# Fitting a nanobody to a bacterial glutaminyl-peptide cyclotransferase

A surface that mixes oily and polar groups poses a chemical dilemma: covering its nonpolar side chains releases water, but any polar group buried along the way needs a new partner. The site considered here, on a glutaminyl-peptide cyclotransferase from Alphaproteobacteria, was such a mixture. Its loops and strands presented aromatic and aliphatic side chains among asparagine, aspartate and arginine.

The target sequence was: MALALPAAAPQTPPATPVAAPAPPPVEKPILVHSYPHDSTAFTEGLLIADGALYESTGREGQSVIRQVDLTSGKTLRQATVPDGLFGEGIVAWGPELRSVTWHGGRGFRWSRPGLKKLGEWKYAGEGWAMTDDGHQIILSDGTSRLRFLNPATMAVARTLDVTVNGRPLKYLNELEYIDGQIWANVWMTPYIVRIDPGSGEVKGVVDLSELVARAGVTDRDSVANGIAYDRAKHRIFVTGKNWPELYEIRLNSSVR

The starting nanobody (VHH) was: QVQLVESGGGLVQAGGSLRLSCVVSGSIDLNSETGWYRQAPGKQRELVAAIHSVGITKYVDSVKGRFTISKDNAKKTVYLQMNSLKPEDTADYFCNLRNSLSGRRQVWGQGTQVTVSS

Predicted structure:
Amino acid sequence: MALALPAAAPQTPPATPVAAPAPPPVEKPILVHSYPHDSTAFTEGLLIADGALYESTGREGQSVIRQVDLTSGKTLRQATVPDGLFGEGIVAWGPELRSVTWHGGRGFRWSRPGLKKLGEWKYAGEGWAMTDDGHQIILSDGTSRLRFLNPATMAVARTLDVTVNGRPLKYLNELEYIDGQIWANVWMTPYIVRIDPGSGEVKGVVDLSELVARAGVTDRDSVANGIAYDRAKHRIFVTGKNWPELYEIRLNSSVR
Amino acid sequence: QVQLVESGGGLVQAGGSLRLSCVVSGSIDLNSETGWYRQAPGKQRELVAAIHSVGITKYVDSVKGRFTISKDNAKKTVYLQMNSLKPEDTADYFCNLRNSLSGRRQVWGQGTQVTVSS
């Protein structure tokens, strides 16, 4: 009488090796022009709407949303973020700007260009930055996940998990939608990533390290942050927190 | 404080492969970028590849498609897999760790020699 050994659990055959996808290309942008930027501005949001430049700044008790003259860097008008809250990103939607704050899940609606407070809205967790794809508002919160909001209700309609080289990419910060891709500053790095809005894959990296050096800031909090796109003129602008300049840039490649 | 120890260099025939390792001892800032640089005799040290703690990688054009940088966070080790080696890849290879914001506070390893014979 022979004792049968228990059969080993079936092993899945090794999968045929799949070639690792090529890492996203990294490029340094071409500097087209430098503009003055208020070096006291802790930039948390930047956008162009109808030819006008808008900036949202942070720091508790000091936060504003403002229209800025591109050529001079001077404030044309501003509004104070309520209740001493730490202001974060902004997005233009129709006749409004909408803004978020860092903690407390409180957002605000503002008339544009008048910057009069029109109301509040609420969201879960932290708010870092916003942009839109023409259909939905896109919100970052420093995680690797972007929230897509219904612009009528501001409720989350879907989420997108962002990856680079097969791994979650955290610290997604200031956002802009450019030529079908989500551009995001990566907090505490000199990188802007170009994200495919369907897959969440990073398709390219814009390396701002030479512009960071040109800005000459040494404080650890004075990171690259702020991407504005003039869609009508196809002009891209970048800046950073407490940077003395705002830079107009162009990519060597127009390919994503 | 922070120390970098390279290994994996050696003599290899053209078309061959080597894997360099850089073991990082000590505390690492969250926003560190670890890179491999190389220096051929009489030349300036040049970037070969770098990997940021967030996972973004970059490569010099001459190695794209042939070299792969990767990391193992549990082992605090950064790897450079070098395939399809060419004689012009012959150099001392140095590991570097730097703060990604300013590019300051750099730490260098002592290097490992790679020689590619034809």
């Amino acid at each position: 009488m022979a004792l049968a050994l228990p059969a080993a659990a079936p092993q899945t055959p090794p999968a045929t090796p799949v070639a690792a996808p090529a890492p996203p290309p990294v490029e340094k942008p071409i500097l087209v022009h430098s503009y003055p930027h208020d070096s006291t501005a802790f930039t948390e949001g930047l956008l162009i709407a109808d030819g006008a430049l808008y900036e949202s700044t942070g720091r508790e008790g000091q936060s504003v949303i403002r229209q800025v003259d591109l050529t001079s860097g001077k404030t044309l008008r501003q509004a104070t973020v309520p209740d001493g809250l730490f202001g974060e990103g902004i997005v233009a939607w129709g006749p409004e700007l909408r803004s978020v704050t860092w903690h407390g899940g409180r957002g605000f609606r503002w008339s544009r260009p008048g910057l009069k407070k029109l109301g509040e809205w609420k969201y879960a967790g932290e708010g870092w930055a916003m942009t839109d794809d023409g259909h939905q508002i896109i919100l970052s919160d420093g995680t690797s996940r972007l929230r897509f909001l219904n612009p009528a209700t501001m409720a989350v309609a879907r989420t997108l998990d962002v990856t680079v080289n097969g791994r979650p990419l955290k610290y997604l910060n200031e956002l802009e939608y450019i030529d079908g891709q989500i551009w995001a500053n990566v907090w505490m790095t000199p990188y802007i990533v170009r994200i495919d809005p369907g897959s969440g894959e990073v398709k390219g990296v814009v390396d701002l390290s030479e512009l960071v050096a040109r800005a000459g800031v040494t404080d650890r909090d004075s990171v690259a942050n702020g991407i504005a796109y003039d869609r009508a003129k196809h002009r891209i602008f970048v800046t950073g927190k407490n940077w003395p300049e705002l830079y107009e840039i162009r990519l060597n490649s127009s390919v994503r | 404080q922070v120390q970098l120890v390279e290994s994996g260099g050696g003599l290899v025939q053209a078309g061959g492969s080597l894997r360099l390792s850089c073991v990082v001892s000590g505390s690492i800032d969250l926003n560190s970028e670890t890179g491999w640089y190389r220096q051929a005799p009489g030349k300036q040290r040049e970037l070969v590849a770098a990997i940021h703690s967030v996972g973004i990688t970059k490569y010099v054009d001459s190695v794209k498609g042939r070299f792969t940088i990767s990391k193992d966070n549990a082992k605090k080790t950064v790897y450079l897999q070098m395939n399809s080696l060419k004689p012009e890849d012959t150099a001392d290879y140095f590991c570097n760790l730097r703060n990604s914001l300013s590019g300051r506070r750099q730490v260098w390893g002592q290097g490992t020699q790679v020689t590619v014979s034809s």

All structures and outcomes below were computed by prediction, and real binding may differ. Residues are numbered sequentially along each chain, without an antibody numbering scheme. Each variant was built from, and compared with, the incumbent, the best design up to that point.

## Loop residues away from the target

The first variant combined Thr34 to Ile in the binder's CDR1 with Arg105 to Asn in CDR3. Predicted affinity increased, and both swaps were carried forward. Neither position held a steady contact with the target before or after, so the interface contacts did not explain the gain. An indirect effect on loop shape was possible, but neither swap could be credited alone.

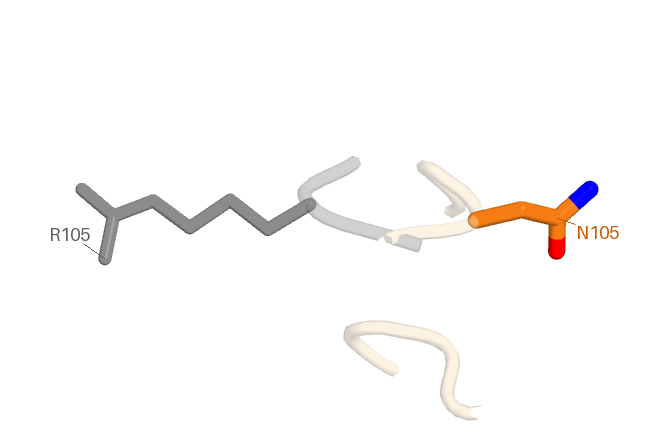
Arg105 to Asn, with the old binder laid onto the new pose, the old side chain gray and the new one orange; target residues, blue in these close-ups, are too distant to be drawn. Here and below, any dashes link polar atoms that lie close in one sampled model; a bond that most other predictions lack is treated as absent in the text.

## The CDR2 and CDR3 contacts

Tyr59 to Gly in CDR2, together with Leu101 to Ile in CDR3, scored below the incumbent. The binder's Tyr59 had rested against the target's Pro23, and glycine gave up that contact. Ile101 still met the target's Met188 and Thr189, as leucine had. Aromatic rings stack well on proline, making the missing ring a plausible cause, although altered branching at 101 might also have mattered.

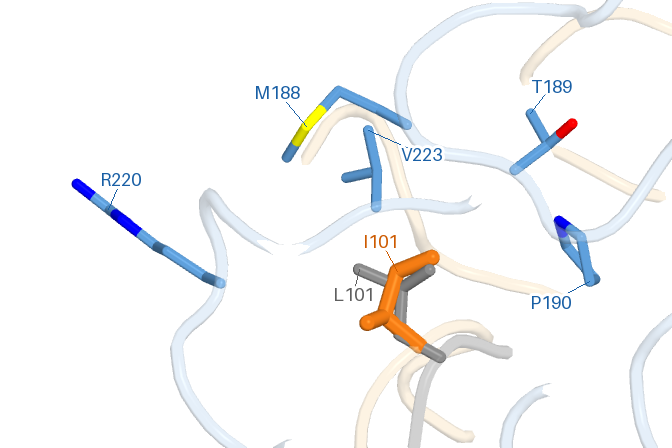
Leu101 to Ile, shown with the target's Met188, Thr189, Pro190, Arg220 and Val223.

With Ile56 to Val in CDR2 and Leu101 to His, predicted binding was far weaker. The binder's Ile56 had lain against the target's Tyr191 and Val205, and Leu101 against its Met188 and Thr189. The variant could not be placed reliably, so its new contacts were unknown. Valine removed a carbon from one nonpolar contact and histidine brought a polar ring to another; either might have been costly.

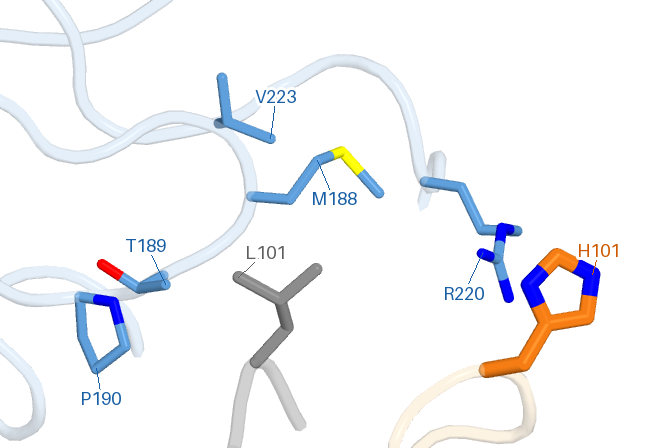
Leu101 to His, with the variant laid onto the earlier design's pose beside the target's Met188, Thr189, Pro190, Arg220 and Val223.

Pairing Gly55 to Arg in CDR2 with Ser100 to Gly in CDR3 decreased predicted affinity. Arg55 preserved glycine's backbone hydrogen bond to the target's Asn165, but its side chain lay against the target's Arg167, bringing positive charges together. Gly100 lost serine's contact with the target's Pro190. Repulsion and lost packing could each have outweighed the contact that the binder's Asn31 gained with the target's Met188.

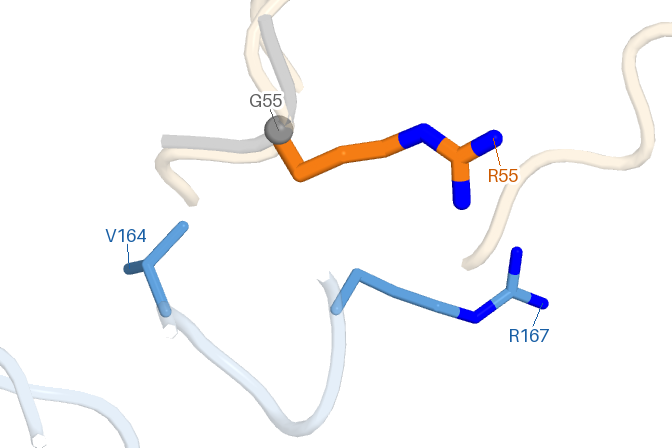
Gly55 to Arg, shown with the target's Val164 and Arg167.

## Around the target's Tyr171, Trp187 and Met188

Two neighboring CDR1 swaps, Leu30 to Phe and Asn31 to Ser, scored above the incumbent and were both kept. Like leucine, Phe30 nestled against the target's Tyr171, Trp187 and Met188, a patch suited to a hydrophobic side chain. Asn31 had grazed the target's Met188 and Arg220, whereas Ser31 grazed only Met188. Elsewhere, the binder's Lys58 gained a hydrogen bond to the target's Tyr191. That distant change suggested a small resettling of the interface, though the swaps' separate contributions remained unknown.

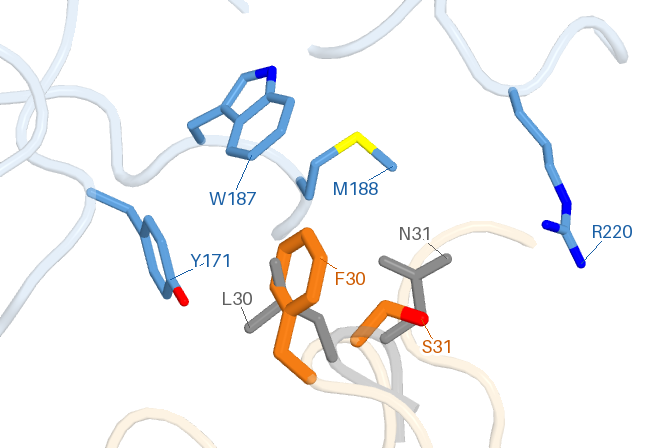
Leu30 to Phe and Asn31 to Ser, shown with the target's Tyr171, Trp187, Met188 and Arg220.

Phe30 to Trp with Leu101 to Phe was predicted to be damaging. Trp30 retained the same target partners. Phe101, however, left the target's Met188 and Thr189 for its Val212, Ser222 and Val223, and the binder's Ser100 lost contact with the target's Pro190. The ring at 101 may have displaced CDR3, although the added bulk at 30 could not be cleared of blame.

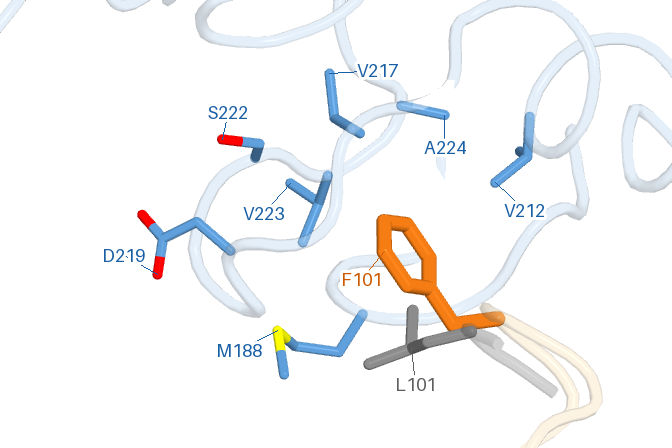
Leu101 to Phe, shown with target residues including Met188, Val212, Ser222 and Val223.

Phe30 to Ile, made alone, gave stronger predicted binding and became the incumbent. Isoleucine touched the target's Tyr171, Trp187 and Met188 just as phenylalanine had, so the partners alone did not account for the improvement. The patch evidently did not require an aromatic ring. A compact, branched side chain may have fitted it more comfortably.

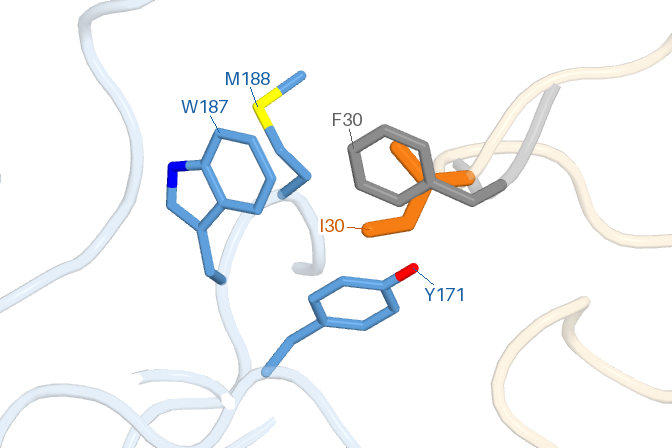
Phe30 to Ile, shown with the target's Tyr171, Trp187 and Met188.

Predicted affinity decreased when Ile30 to Val was combined with His52 to Thr in CDR2. Val30 still reached the target's Tyr171 and Met188 but no longer its Trp187. Thr52 kept histidine's contact with the target's Tyr191 while losing Thr189, which the binder's Val54 also ceased to touch. Both new side chains were smaller, so incomplete filling of the interface was a reasonable inference.

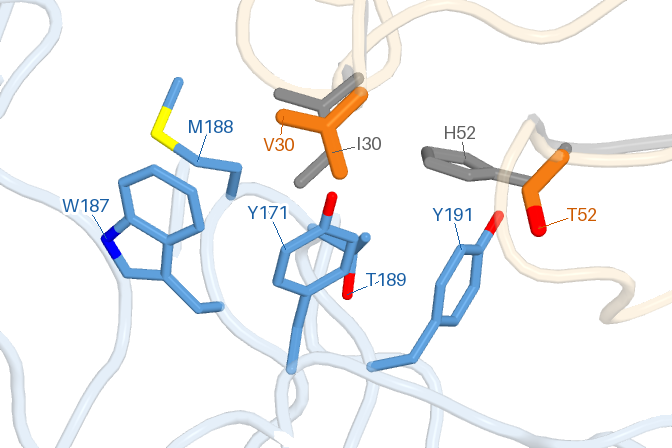
Ile30 to Val and His52 to Thr, shown with the target's Tyr171, Trp187, Met188, Thr189 and Tyr191.

## Around the target's Tyr191

A variant carrying Val54 to Leu and Ile56 to Phe scored far below the incumbent. The binder's Val54 had fitted against the target's Leu169, Tyr171, Val186 and Thr189, while Ile56 covered its Tyr191 and Val205. No dependable arrangement emerged for the new complex. Both swaps preserved hydrophobicity while adding volume and removing the branch next to the backbone, which suggested that shape mattered here.

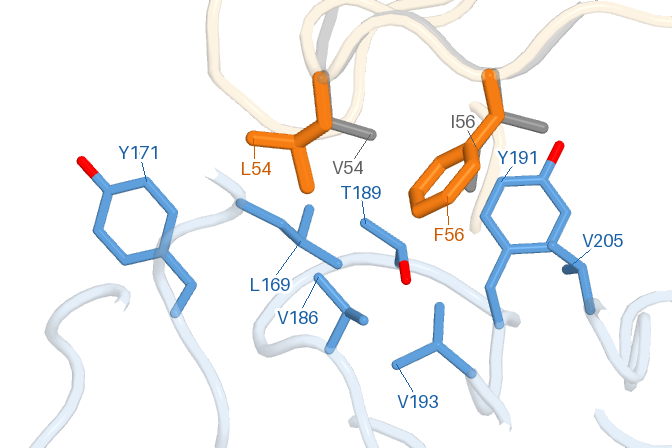
Val54 to Leu and Ile56 to Phe, shown with target residues including Leu169, Tyr171, Val186, Tyr191 and Val205.

Ser31 to Asn plus Ile56 to Leu made predicted binding much weaker. In the incumbent, Ser31 now donated or accepted a hydrogen bond at the backbone of the target's Met188, and Ile56 met its Tyr191 and Val205. The variant's placement was too uncertain to assign contacts. Asn31 had been compatible with binding poses in earlier models, so suspicion fell more on Leu56, which matches isoleucine in size but branches differently. Valine, phenylalanine and leucine at 56 had all accompanied large predicted losses, though always alongside another swap.

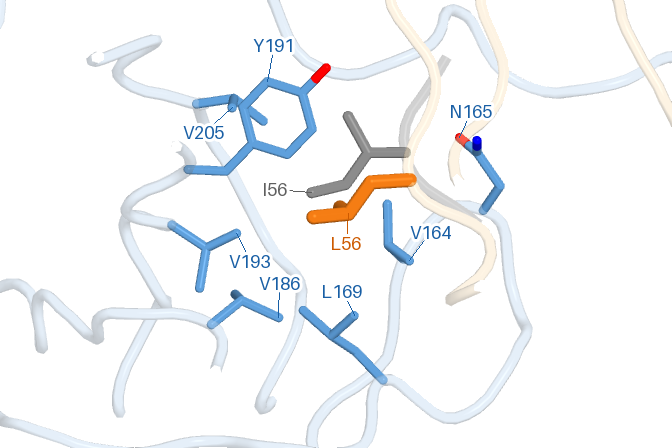
Ile56 to Leu, shown with target residues including Leu169, Val186, Tyr191, Val193 and Val205.

On its own, Glu33 to Met in CDR1 was predicted to be highly damaging. Glutamate had hydrogen-bonded to the target's Tyr191, whereas methionine only leaned against it. The binder's Lys58 also lost its hydrogen bond to that tyrosine, and Ser100 lost the target's Pro190. A tyrosine hydroxyl can both donate and accept hydrogen bonds, so Glu33 probably supported a small polar network that nonpolar contact could not replace.

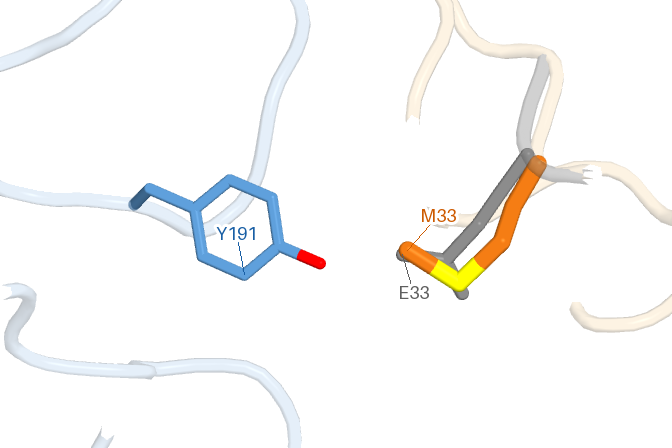
Glu33 to Met, shown with the target's Tyr191.

## CDR3 and its partners across the interface

The CDR3 swaps Ser102 to Thr and Arg104 to Lys were predicted to be tolerated, scoring about level with the incumbent, which stayed in place. Neither position engaged the target steadily in either design. The swaps conserved a hydroxyl and a positive charge, consistent with the lack of effect.

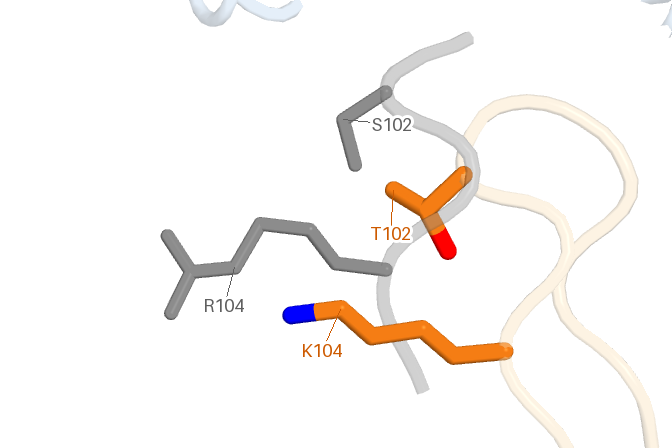
Ser102 to Thr and Arg104 to Lys, with no target residue near enough to be drawn.

Thr57 to His in CDR2, joined by Ser100 to Trp, lowered predicted affinity. His57 traded threonine's hydrogen bond to the target's Asn165 for contact with its Pro23. Trp100 kept the target's Pro190 and also reached Ser209. The binder's Ser31 gained packing against the target's Met188, as did Glu33 and Lys58 against its Tyr191. However, the binder's Ile30 lost the target's Trp187, and Leu101 lost its Thr189. The added contacts apparently did not repay the disruption of established ones.

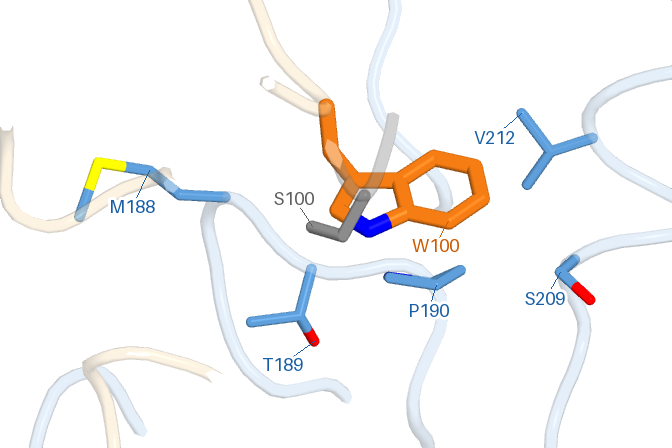
Ser100 to Trp, shown with the target's Met188, Thr189, Pro190, Ser209 and Val212.

Predicted binding was weaker for Tyr59 to Phe with Leu101 to Asp. Phe59 maintained the ring contact with the target's Pro23. Leu101 had lain against the target's Met188, Thr189 and Val223, but aspartate merely brushed its Val212 and Arg220, forming no salt bridge. Although the binder's Ser100 gained a hydrogen bond to the target's Met188 backbone, lost nonpolar packing at 101 seemed the likelier influence.

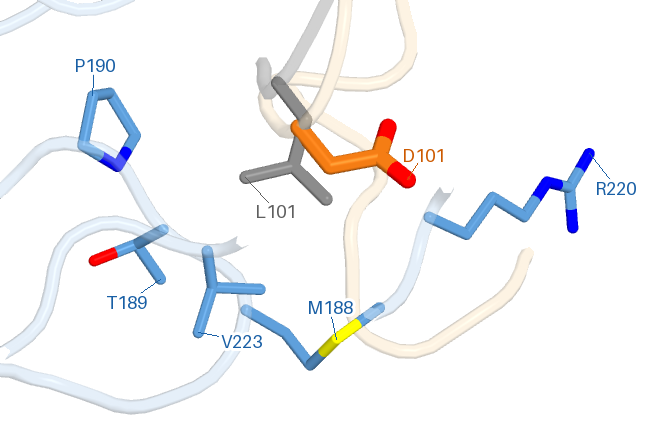
Leu101 to Asp, shown with the target's Met188, Thr189, Pro190, Arg220 and Val223.

Glu33 to Leu with Leu101 to Val decreased predicted affinity sharply. Leu33 scarcely reached the target's Tyr191, and the hydrogen bonds to it from binder positions 33 and 58 both disappeared, as they had with methionine. The shorter Val101 kept the target's Thr189 but lost Met188 and Val223. Removing glutamate might have sufficed for the drop, with poorer packing at 101 possibly adding to it.

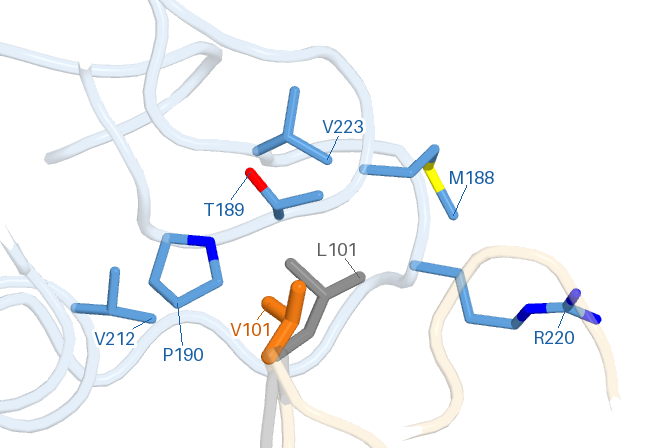
Leu101 to Val, shown with the target's Met188, Thr189, Pro190, Val212, Arg220 and Val223.

## The interface as a whole

The best design was the incumbent established by Phe30 to Ile. Relative to the start it carried Leu30 to Ile, Asn31 to Ser, Thr34 to Ile and Arg105 to Asn. It scored far above the starting nanobody, with a confidently predicted interface.

Its sequence was: QVQLVESGGGLVQAGGSLRLSCVVSGSIDISSEIGWYRQAPGKQRELVAAIHSVGITKYVDSVKGRFTISKDNAKKTVYLQMNSLKPEDTADYFCNLRNSLSGRNQVWGQGTQVTVSS

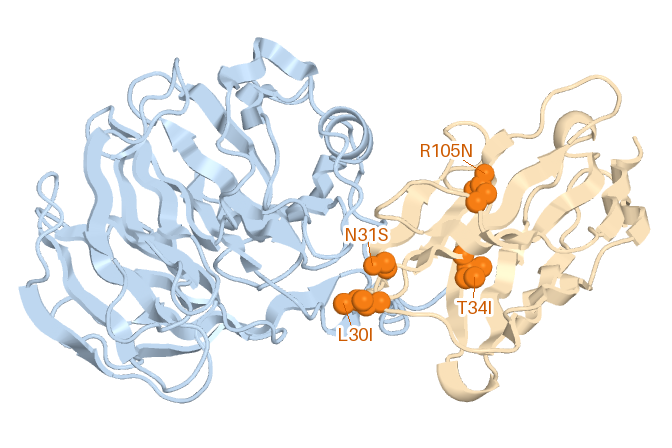
The whole final complex, with the target pale blue, the binder pale orange and the side chains that differ from the start as orange spheres.

The predictions favored medium-sized, branched hydrophobic side chains on the binder: Ile30 against the target's Tyr171, Trp187 and Met188; Val54 against its Leu169, Tyr171, Val186 and Thr189; Ile56 against its Tyr191 and Val205; and Leu101 against its Met188, Thr189 and Val223. The binder's His52, Tyr59 and Ser100 completed the packing, at the target's Thr189 and Tyr191, Pro23, and Pro190 respectively.

Among polar contacts, the predictions most clearly favored the binder's Glu33, hydrogen-bonded to the target's Tyr191 alongside Lys58. The best model also linked the binder's Gly55 and Thr57 to the target's Asn165, and Ser31 to its Met188 backbone. Salt bridges, never tested directly, joined the binder's Asp29 and Lys58 to the target's Arg220 and Asp207.

What the predictions disfavored was a nonpolar side chain at binder position 33 and, less certainly because the swaps came in pairs, reshaping positions 54, 56 or 101, shortening 30 or 52, or placing positive charge beside the target's Arg167.